# What GTP Cyclohydrolase Asks of an Antibody, One Mutation at a Time

The target is GTP cyclohydrolase from a Coxiellaceae bacterium, possibly one domain of it: MHMFIIELTYTQPIDIVEQWLASHKAYLQEHFASGEFIASGPKIPRDGGIIVCIADQKSIQALIEEDPFYQQGIAEFRVREFKVSRHHDALKRLVDSDSSA

The starting antibody, each chain numbered sequentially from its first residue: VH: EVQLQESGPSLVKPSQTLSLTCSVTGDDVSYNHWSWIRKFPGNKLEYMGYIRNFGGVYYHPSLKSRISITRDTSKNQYYLQLNSVTTEDTATYYCARRNGEYWGQGTSVTVSS VL: DIVLTQSPATLSVTPGDSVSLSCRASQSSDLGPHWYQQKSHESPRLLIKYGKMLLSGIPSRFSGSGSGTDFTLSINSVETEDFGMYFCQQPSARPQTFGGGTKLEIK

Structure prediction before any mutation:
């Protein structure tokens, strides 16, 4: 199983970021609902954000390109892949299960 | 170039099980999530559920007791099984990548005695 | 479930007219609806993602707007190939739901 840390760094003023923030949040929510995204949030200090996701090398670029922040050139994206060799049991249950409502 | 194609029976009797196949080319069914969506007479669309990476599934609550979505990664196919059908399950059935990025052509299924 | 209400149900126009199709959600939940076109005897085609992100290959006369619970698909100068059904979808909350559709037809 492979996981990715996606780091976004804003390259546009906050006014432009805010213009597309609703679309970016919708993108995040779609991928939380699909189970591809595990966590996301603003960086500290807040010059962008982090997305933690489960994907593979074939699909990660397409996943990033769907983000309105990528499409509009609002952020640079840096990606770190790792192979999961150890994990909490909760992660396995999240990945292996199940319809949620 | 992602292409999806539905196949299966066009007529199913009430109380039987509807079984459909989606054949995928240009992508790998092991990754992303792959959905079934149906359109009723009168143009009403319903998102039925999906199978995702690592085999997890999601089902619409109204279908949860009688739906199953599975896959065969060696054939690059995924499947819909809908048990105990009634005439109200008469619809065009689509397979789709994610929420509808790509759609199959659709297959018309009539539930009738 | 988030109910999406599309209006009008039918919109009759002459090619060259500009139109707006409404999609209203029963509740707000970081929505950015997808918009689909379905012509007769065809499968739905995705036009817009996440409220206003126009997909590659879709004509620029299509645009999406709105926020909160009120969303709009706009077609500037309707062309003859634009006639058909239009659906909105919220992909953000389970179950994902579709609007009832708007039929765009020639006057």

The structures and binding effects described here are plausible, but all of them are computed predictions, not measurements.

## Heavy-chain R52→D

This CDR-H2 mutation, made in the starting antibody, is predicted to be severely harmful, so the starting antibody remains the incumbent. There, heavy-chain R52 only grazes target S34, G35, L94 and D98. With D52, the model finds no dependable way to dock the mutant. A likely reason is charge: the mutation puts a negative side chain near target D98, which is also negative.

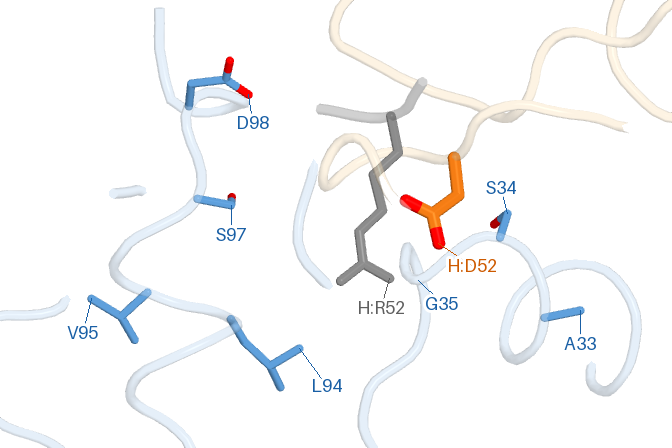
Heavy-chain R52→D beside target S34, G35, L94 and D98, with the old side chain in gray, the new one in orange and the target's residues in blue. Here and below, any dashes link polar atoms that lie close in one sampled model; the description keeps to bonds found in a majority of the models.

## Light-chain Y50→E

The mutation falls in CDR-L2 and is predicted to impair binding drastically; the incumbent stays. Light-chain Y50 packs against target S23, A26, Y27, E30 and P68, its backbone hydrogen-bonds to S23, and its side chain hydrogen-bonds to E30. The mutant has no reliable docked arrangement. Glutamate lacks tyrosine's aromatic ring and probably sits poorly beside the like-charged E30.

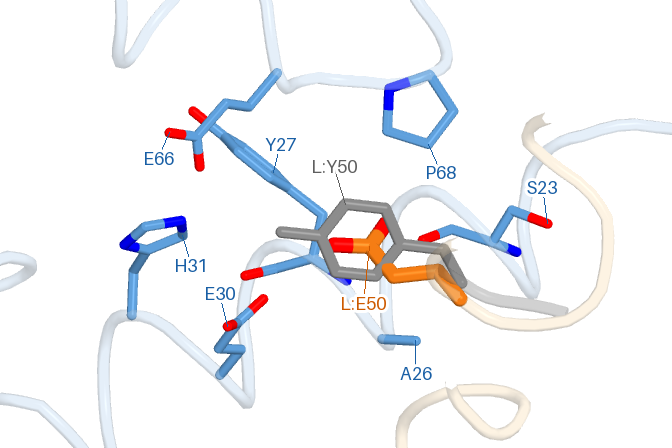
Light-chain Y50→E, laid onto the earlier design's pose, near target S23, A26, Y27, E30 and P68.

## Heavy-chain V57→T

Swapping this CDR-H2 valine for threonine is predicted to be harmless but no improvement, and the incumbent is kept. V57 has only slight contact with target D98 and S99. In the mutant, the backbone of T57 hydrogen-bonds to the backbone of D98, while the side chain of heavy-chain R52 gains a hydrogen bond to the backbone of G35. The contacts don't explain why these additions bring no predicted benefit.

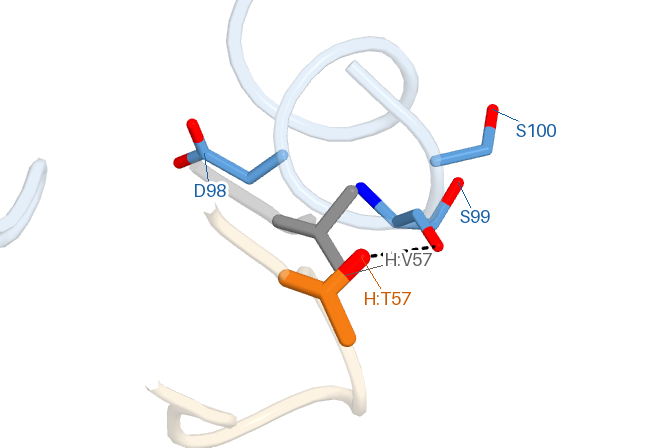
Heavy-chain V57→T near target D98 and S99.

## Heavy-chain G56→R

Here the modelled interaction gets clearly stronger, and this mutant becomes the incumbent. G56, in CDR-H2, lightly touches target V95, D96, S97 and D98; R56 lightly touches D96 and A101. Elsewhere, heavy-chain R98 forms a salt bridge with E30, light-chain M53 packs against W20, and the side chain of light-chain S92 hydrogen-bonds to the backbone of A26. Heavy-chain H33 loses its packing on S34, and light-chain K49 its salt bridge with E66. One plausible benefit is the new positive charge near acidic D96.

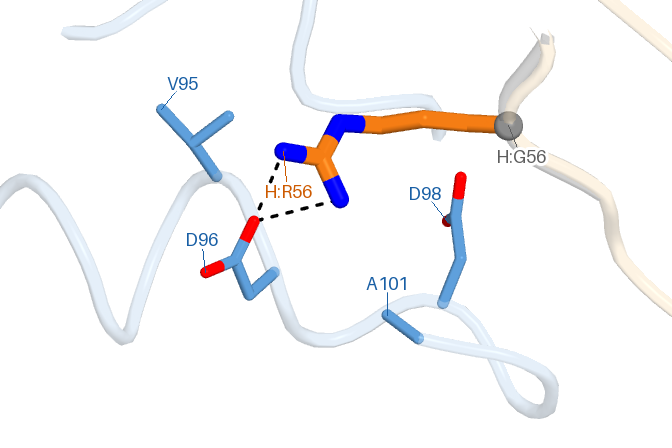
Heavy-chain G56→R near target D96 and A101, with the old binder laid onto the new pose.

## Light-chain K49→L

Made in the R56 incumbent, this framework mutation is predicted to diminish binding severely, and it is not carried forward. K49 makes only marginal contact with target E66, yet with L49 the docked arrangement is no longer dependable. Leucine is uncharged, so the loss of a positive charge close to acidic E66 may contribute.

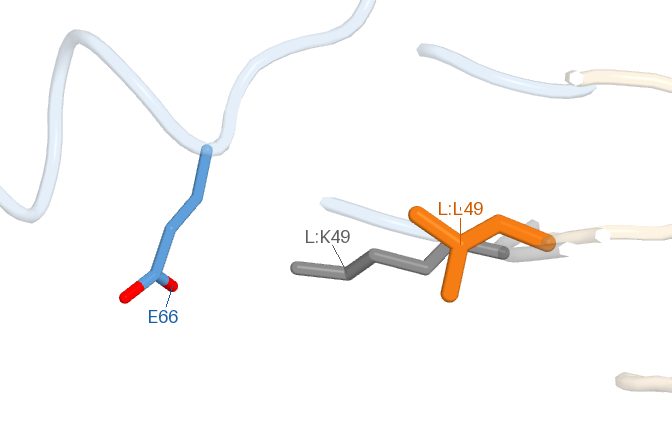
Light-chain K49→L beside target E66.

## Light-chain Y50→F

This second mutation at the CDR-L2 tyrosine is also predicted to be very harmful, leaving the incumbent in place. Y50 still packs on target S23, A26, Y27 and P68, with a backbone hydrogen bond to S23 and a side-chain one to E30. Phenylalanine keeps the ring but lacks the hydroxyl, so it cannot replace that side-chain bond. This may matter, as the mutant has no trustworthy pose.

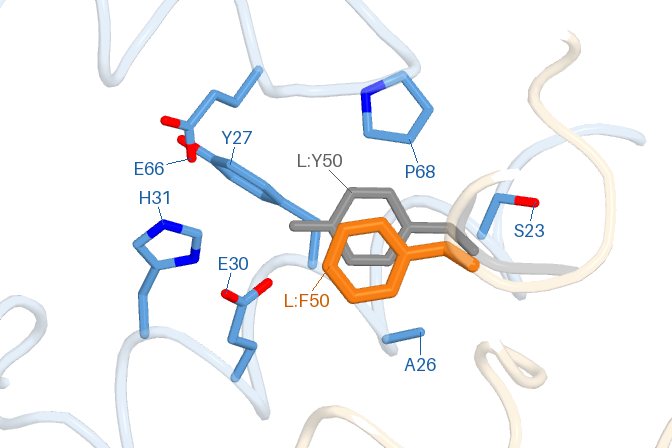
Light-chain Y50→F, laid onto the earlier design's pose, near target S23, A26, Y27, E30 and P68.

## Light-chain M53→F

Exchanging this CDR-L2 methionine for phenylalanine is predicted to weaken binding greatly. The incumbent stands. M53 packs against target W20, P68 and Q71, whereas the F53 mutant cannot be docked with confidence. Both side chains are hydrophobic, so greasiness alone is evidently not enough; the bulky, rigid ring may simply fit less well than flexible methionine.

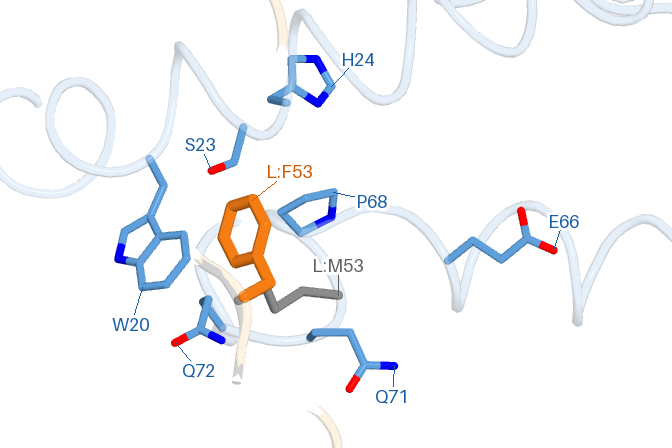
Light-chain M53→F, laid onto the earlier design's pose, near target W20, P68 and Q71.

## Light-chain P91→A

In CDR-L3, this mutation is predicted to boost binding by a clear margin, and the mutant is the new incumbent. P91 merely brushes target E30, while A91 packs against it. Light-chain H34 gains a hydrogen bond to E30, heavy-chain R56 reaches the backbone of V95 with its side chain, and heavy-chain Y58 packs on S100. The salt bridge from heavy-chain R98 to E30 disappears, as does the bond from light-chain S92 to the backbone of A26. Alanine's smaller size may allow the closer fit.

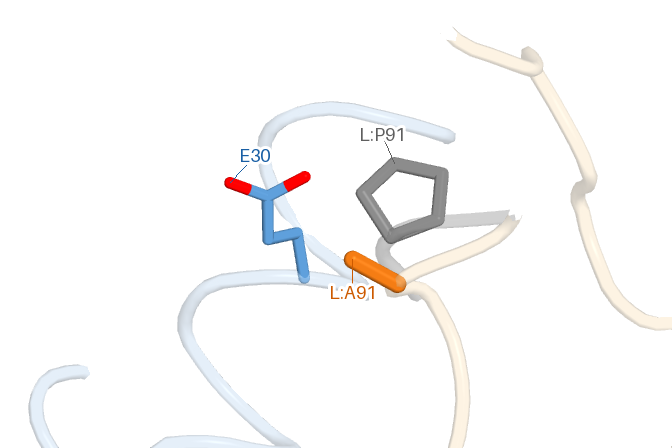
Light-chain P91→A beside target E30.

## Light-chain R94→A

Removing this CDR-L3 arginine makes essentially no predicted difference, so the A91 incumbent continues. The side chain of R94 hydrogen-bonds to the backbone of target A33 and S99 and packs on A33; A94 has no lasting contact. Heavy-chain R56 switches its hydrogen bond from the backbone of V95 to that of D96, and heavy-chain Y58 leaves S100. The arginine's visible contacts therefore seem dispensable in this setting.

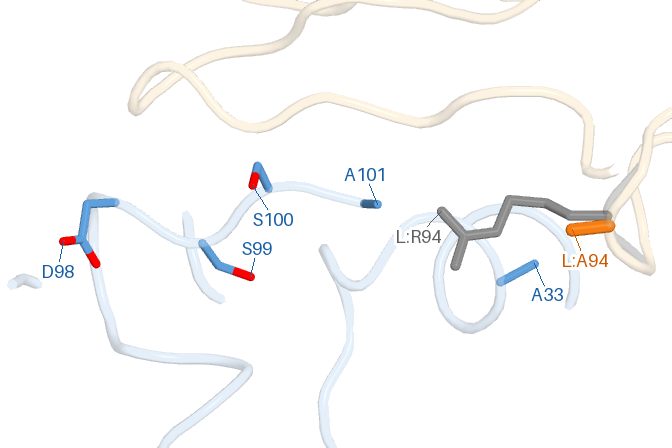
Light-chain R94→A near target A33 and S99.

## Heavy-chain S30→T

For this CDR-H1 mutation, the predicted effect is neutral, and the incumbent holds. Neither S30 nor T30 has a stable contact with the target. One small polar side chain replaces another away from the interface, which fits the lack of change.

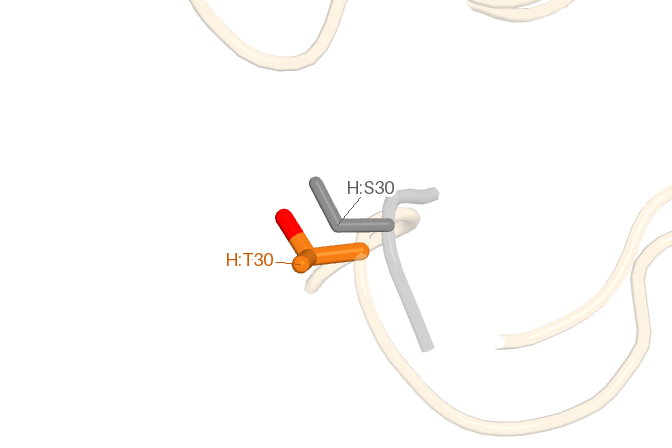
Heavy-chain S30→T, with no target residue close enough to be drawn.

## Light-chain A93→W

Tryptophan at this CDR-L3 position is predicted to be harmless, but it offers no gain and the incumbent remains. A93 makes slight contact with target A33; W93 packs on Q29 instead. Meanwhile, heavy-chain Y58 loses its packing on S100. The large aromatic surface finds a partner, but that isn't enough to improve the prediction.

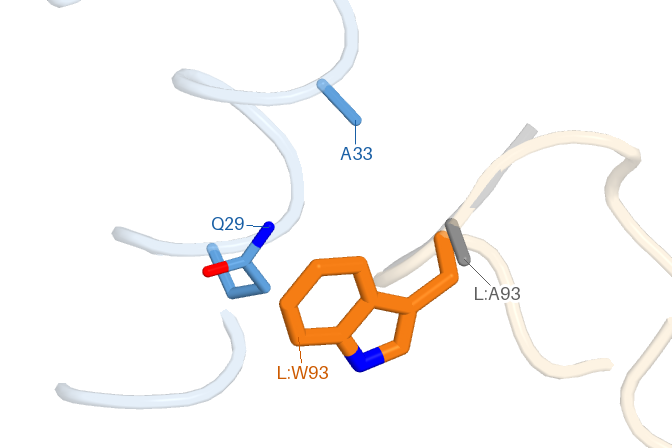
Light-chain A93→W near target Q29 and A33.

## Light-chain Y50→K

Lysine at this CDR-L2 position is predicted to impair binding severely, so the incumbent is unchanged. Y50 has its backbone hydrogen bond to target S23 and packs on S23, A26, Y27, E30 and P68. No dependable pose emerges for K50. Its positive charge might be expected to suit E30, but apparently it cannot stand in for the aromatic ring.

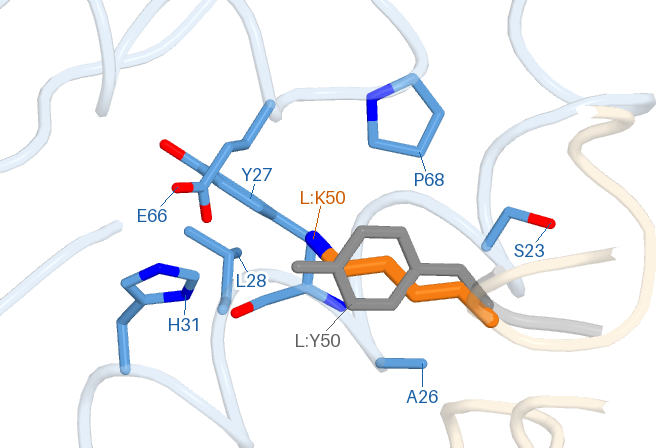
Light-chain Y50→K, laid onto the earlier design's pose, near target S23, A26, Y27 and P68.

## Heavy-chain S30→T and Y31→I, light-chain L31→A

Together these CDR-H1 and CDR-L1 mutations are predicted to be harmful, and the incumbent survives. T30 gains a hydrogen bond to target K58. I31 packs on K58 and S59, where Y31 packs on D56 and K58. A31 packs on A26, which L31 only skims. Since S30→T alone is neutral, suspicion falls on the other two or on the combination. Losing tyrosine's ring is one possible cause, but it isn't isolated.

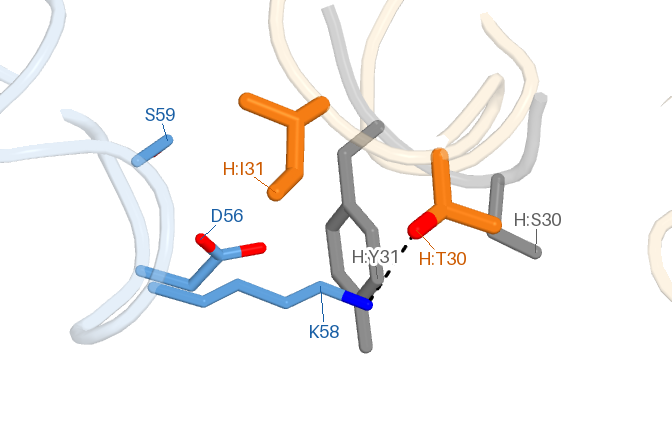
Heavy-chain S30→T and Y31→I near target D56, K58 and S59.

## Heavy-chain N32→H, light-chain L31→A and S92→Y

The modelled interaction gets far weaker with this trio, and the incumbent stays. In CDR-H1, H32 packs on target S59, which N32 does not. In CDR-L1, A31 again packs on A26. In CDR-L3, Y92 keeps the packing on Q29 but loses the backbone hydrogen bond that S92 makes there. Heavy-chain Y58 and light-chain R94 also lose their packing on S100 and A33. The bulk of Y92 may disturb the loop, but no single mutation can be blamed.

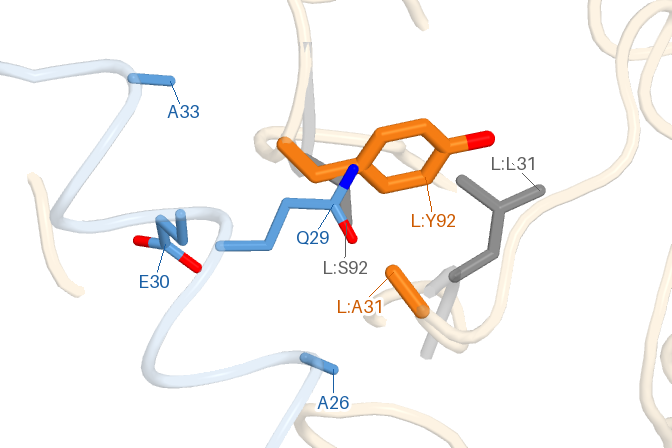
Light-chain L31→A and S92→Y near target A26, Q29 and A33.

## Light-chain Y50→R

Arginine in CDR-L2 is predicted to be strongly harmful, and the incumbent is retained. R50 does make contacts: it packs on target Y27 and E30, forms salt bridges with E30 and E66, and hydrogen-bonds through its side chain to the backbone of E66. Heavy-chain Y50 also gains contacts with S34. However, the packing of Y50 on S23, A26 and P68 is lost, along with its backbone bond to S23. Heavy-chain H33 leaves E36, and light-chain K52 leaves Q19 and W20. New charge pairs evidently don't make up for the missing aromatic residue.

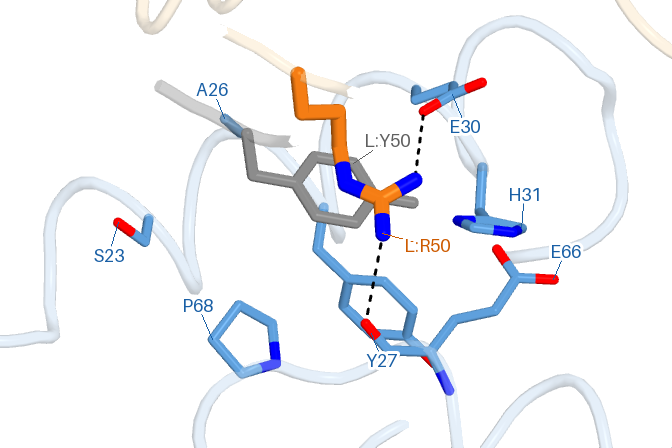
Light-chain Y50→R near target S23, Y27, E30, E66 and P68.

## Heavy-chain S30→T, H33→L and V57→I

This set from CDR-H1 and CDR-H2 is predicted to be helpful, a clear improvement, and the triple mutant becomes the incumbent. T30 still lacks a stable contact. L33 only skims target S34, where H33 packs on S34 and E36. I57 slightly touches A101 instead of D98. Around them, heavy-chain R52 packs on E36, F54 on A55 and R98 on E66, while Y58 leaves S100. S30→T alone is neutral, so the gain probably involves H33→L, V57→I or the combination; the contacts don't settle which.

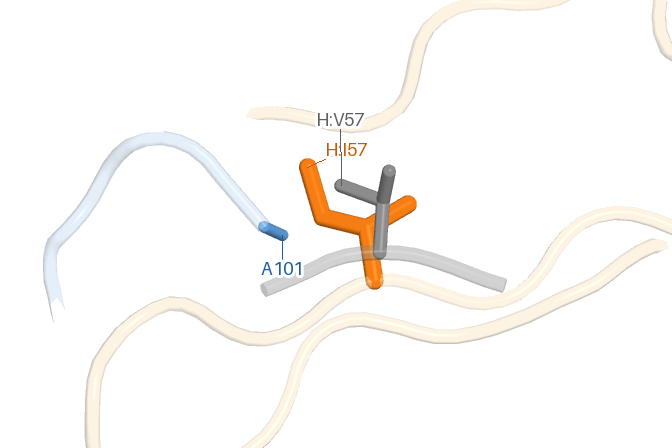
Heavy-chain V57→I near target A101.

## Heavy-chain Y31→Q, R98→H and E101→P

Tried in the new incumbent, this trio is predicted to diminish binding drastically and is dropped. Q31 keeps its packing on target K58 but loses D56. In CDR-H3, R98 has salt bridges with E36 and E66 and a hydrogen bond to H31; H98 only packs on E30. P101 removes a negative charge close to E66, and heavy-chain D28 gains a salt bridge with K58. Losing arginine's firm positive charge is a plausible cause, though the trio cannot separate it from the other changes.

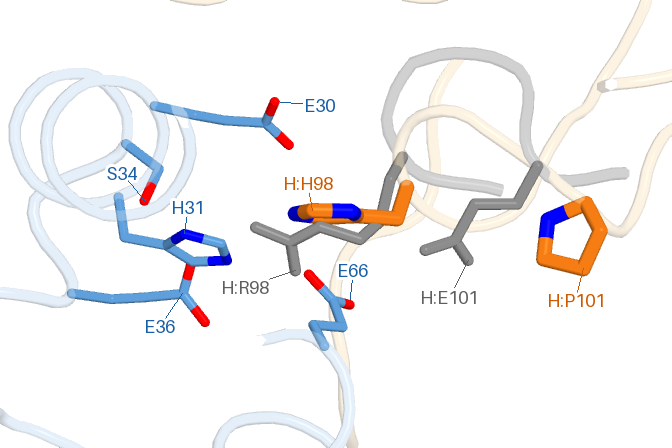
Heavy-chain R98→H and E101→P near target E30, H31, E36 and E66.

## Heavy-chain Y31→W and G55→A, light-chain Y50→N

Binding is predicted to suffer greatly from this combination, and the incumbent stands. Heavy-chain Y31 packs on target D56 and K58, G55 lightly touches A101, and light-chain Y50 holds its usual place against S23, A26, Y27, E30 and P68. The mutant has no dependable pose. Asparagine lacks the aromatic ring, so N50 is a likely contributor, but the mutations aren't separated.

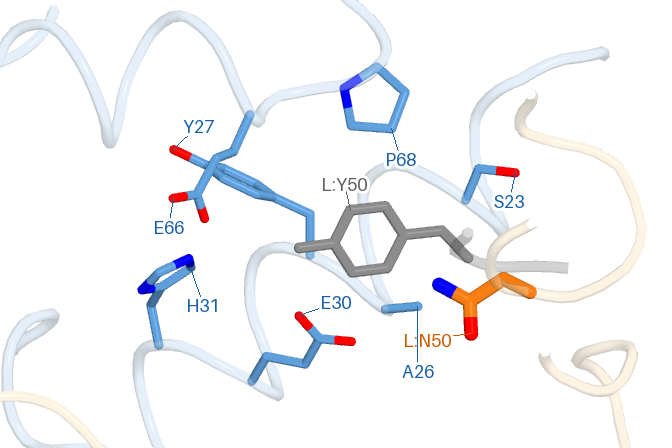
Light-chain Y50→N near target S23, A26, Y27, E30 and P68.

## The final design

The last incumbent is the overall best, predicted to bind far better than the starting antibody. It combines heavy-chain S30→T, H33→L, G56→R and V57→I with light-chain P91→A: VH: EVQLQESGPSLVKPSQTLSLTCSVTGDDVTYNLWSWIRKFPGNKLEYMGYIRNFGRIYYHPSLKSRISITRDTSKNQYYLQLNSVTTEDTATYYCARRNGEYWGQGTSVTVSS VL: DIVLTQSPATLSVTPGDSVSLSCRASQSSDLGPHWYQQKSHESPRLLIKYGKMLLSGIPSRFSGSGSGTDFTLSINSVETEDFGMYFCQQASARPQTFGGGTKLEIK

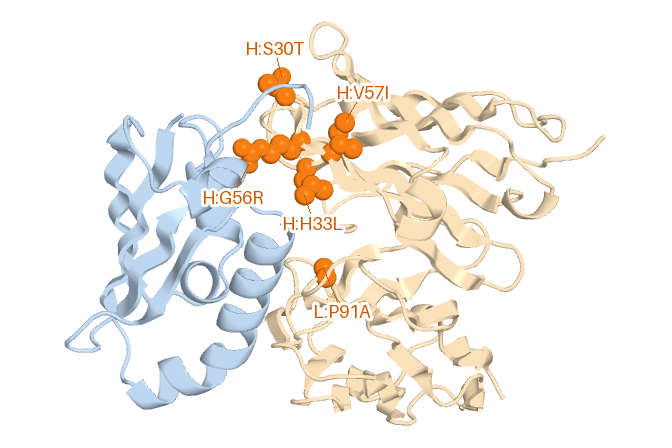
The whole final complex, with the target in pale blue, the binder in pale orange and the side chains that differ from the start as orange spheres.

## What this target wants from a binder

The predictions most consistently favor tyrosine at light-chain position 50. E, F, K and R each fail there alone, and N fails in a combination. Both ring and hydroxyl seem to matter, although the hydroxyl's bond to target E30 is absent from later incumbents. Nearby, light-chain position 53 favors flexible, hydrophobic methionine over phenylalanine, and position 91 favors small alanine over proline.

The target's acidic residues favor well-placed positive charge: lysine at light-chain 49, near E66, and arginine at heavy-chain 52 and 56. Arginine at heavy-chain 98, facing E36 and E66, looks valuable too, but its replacement is tested only within a trio. Charge is no cure-all, since K and R both fail at light-chain 50 and light-chain R94 appears expendable.

Heavy-chain Y31 is best kept, with some doubt, because I, Q and W there appear only in losing combinations. Leucine at heavy-chain 33 and isoleucine at 57 are favored as part of a set, not individually proven. Above all, the predictions advise against a negative charge at heavy-chain 52, any tested replacement of light-chain Y50, and judging a mutation by its number of new contacts alone.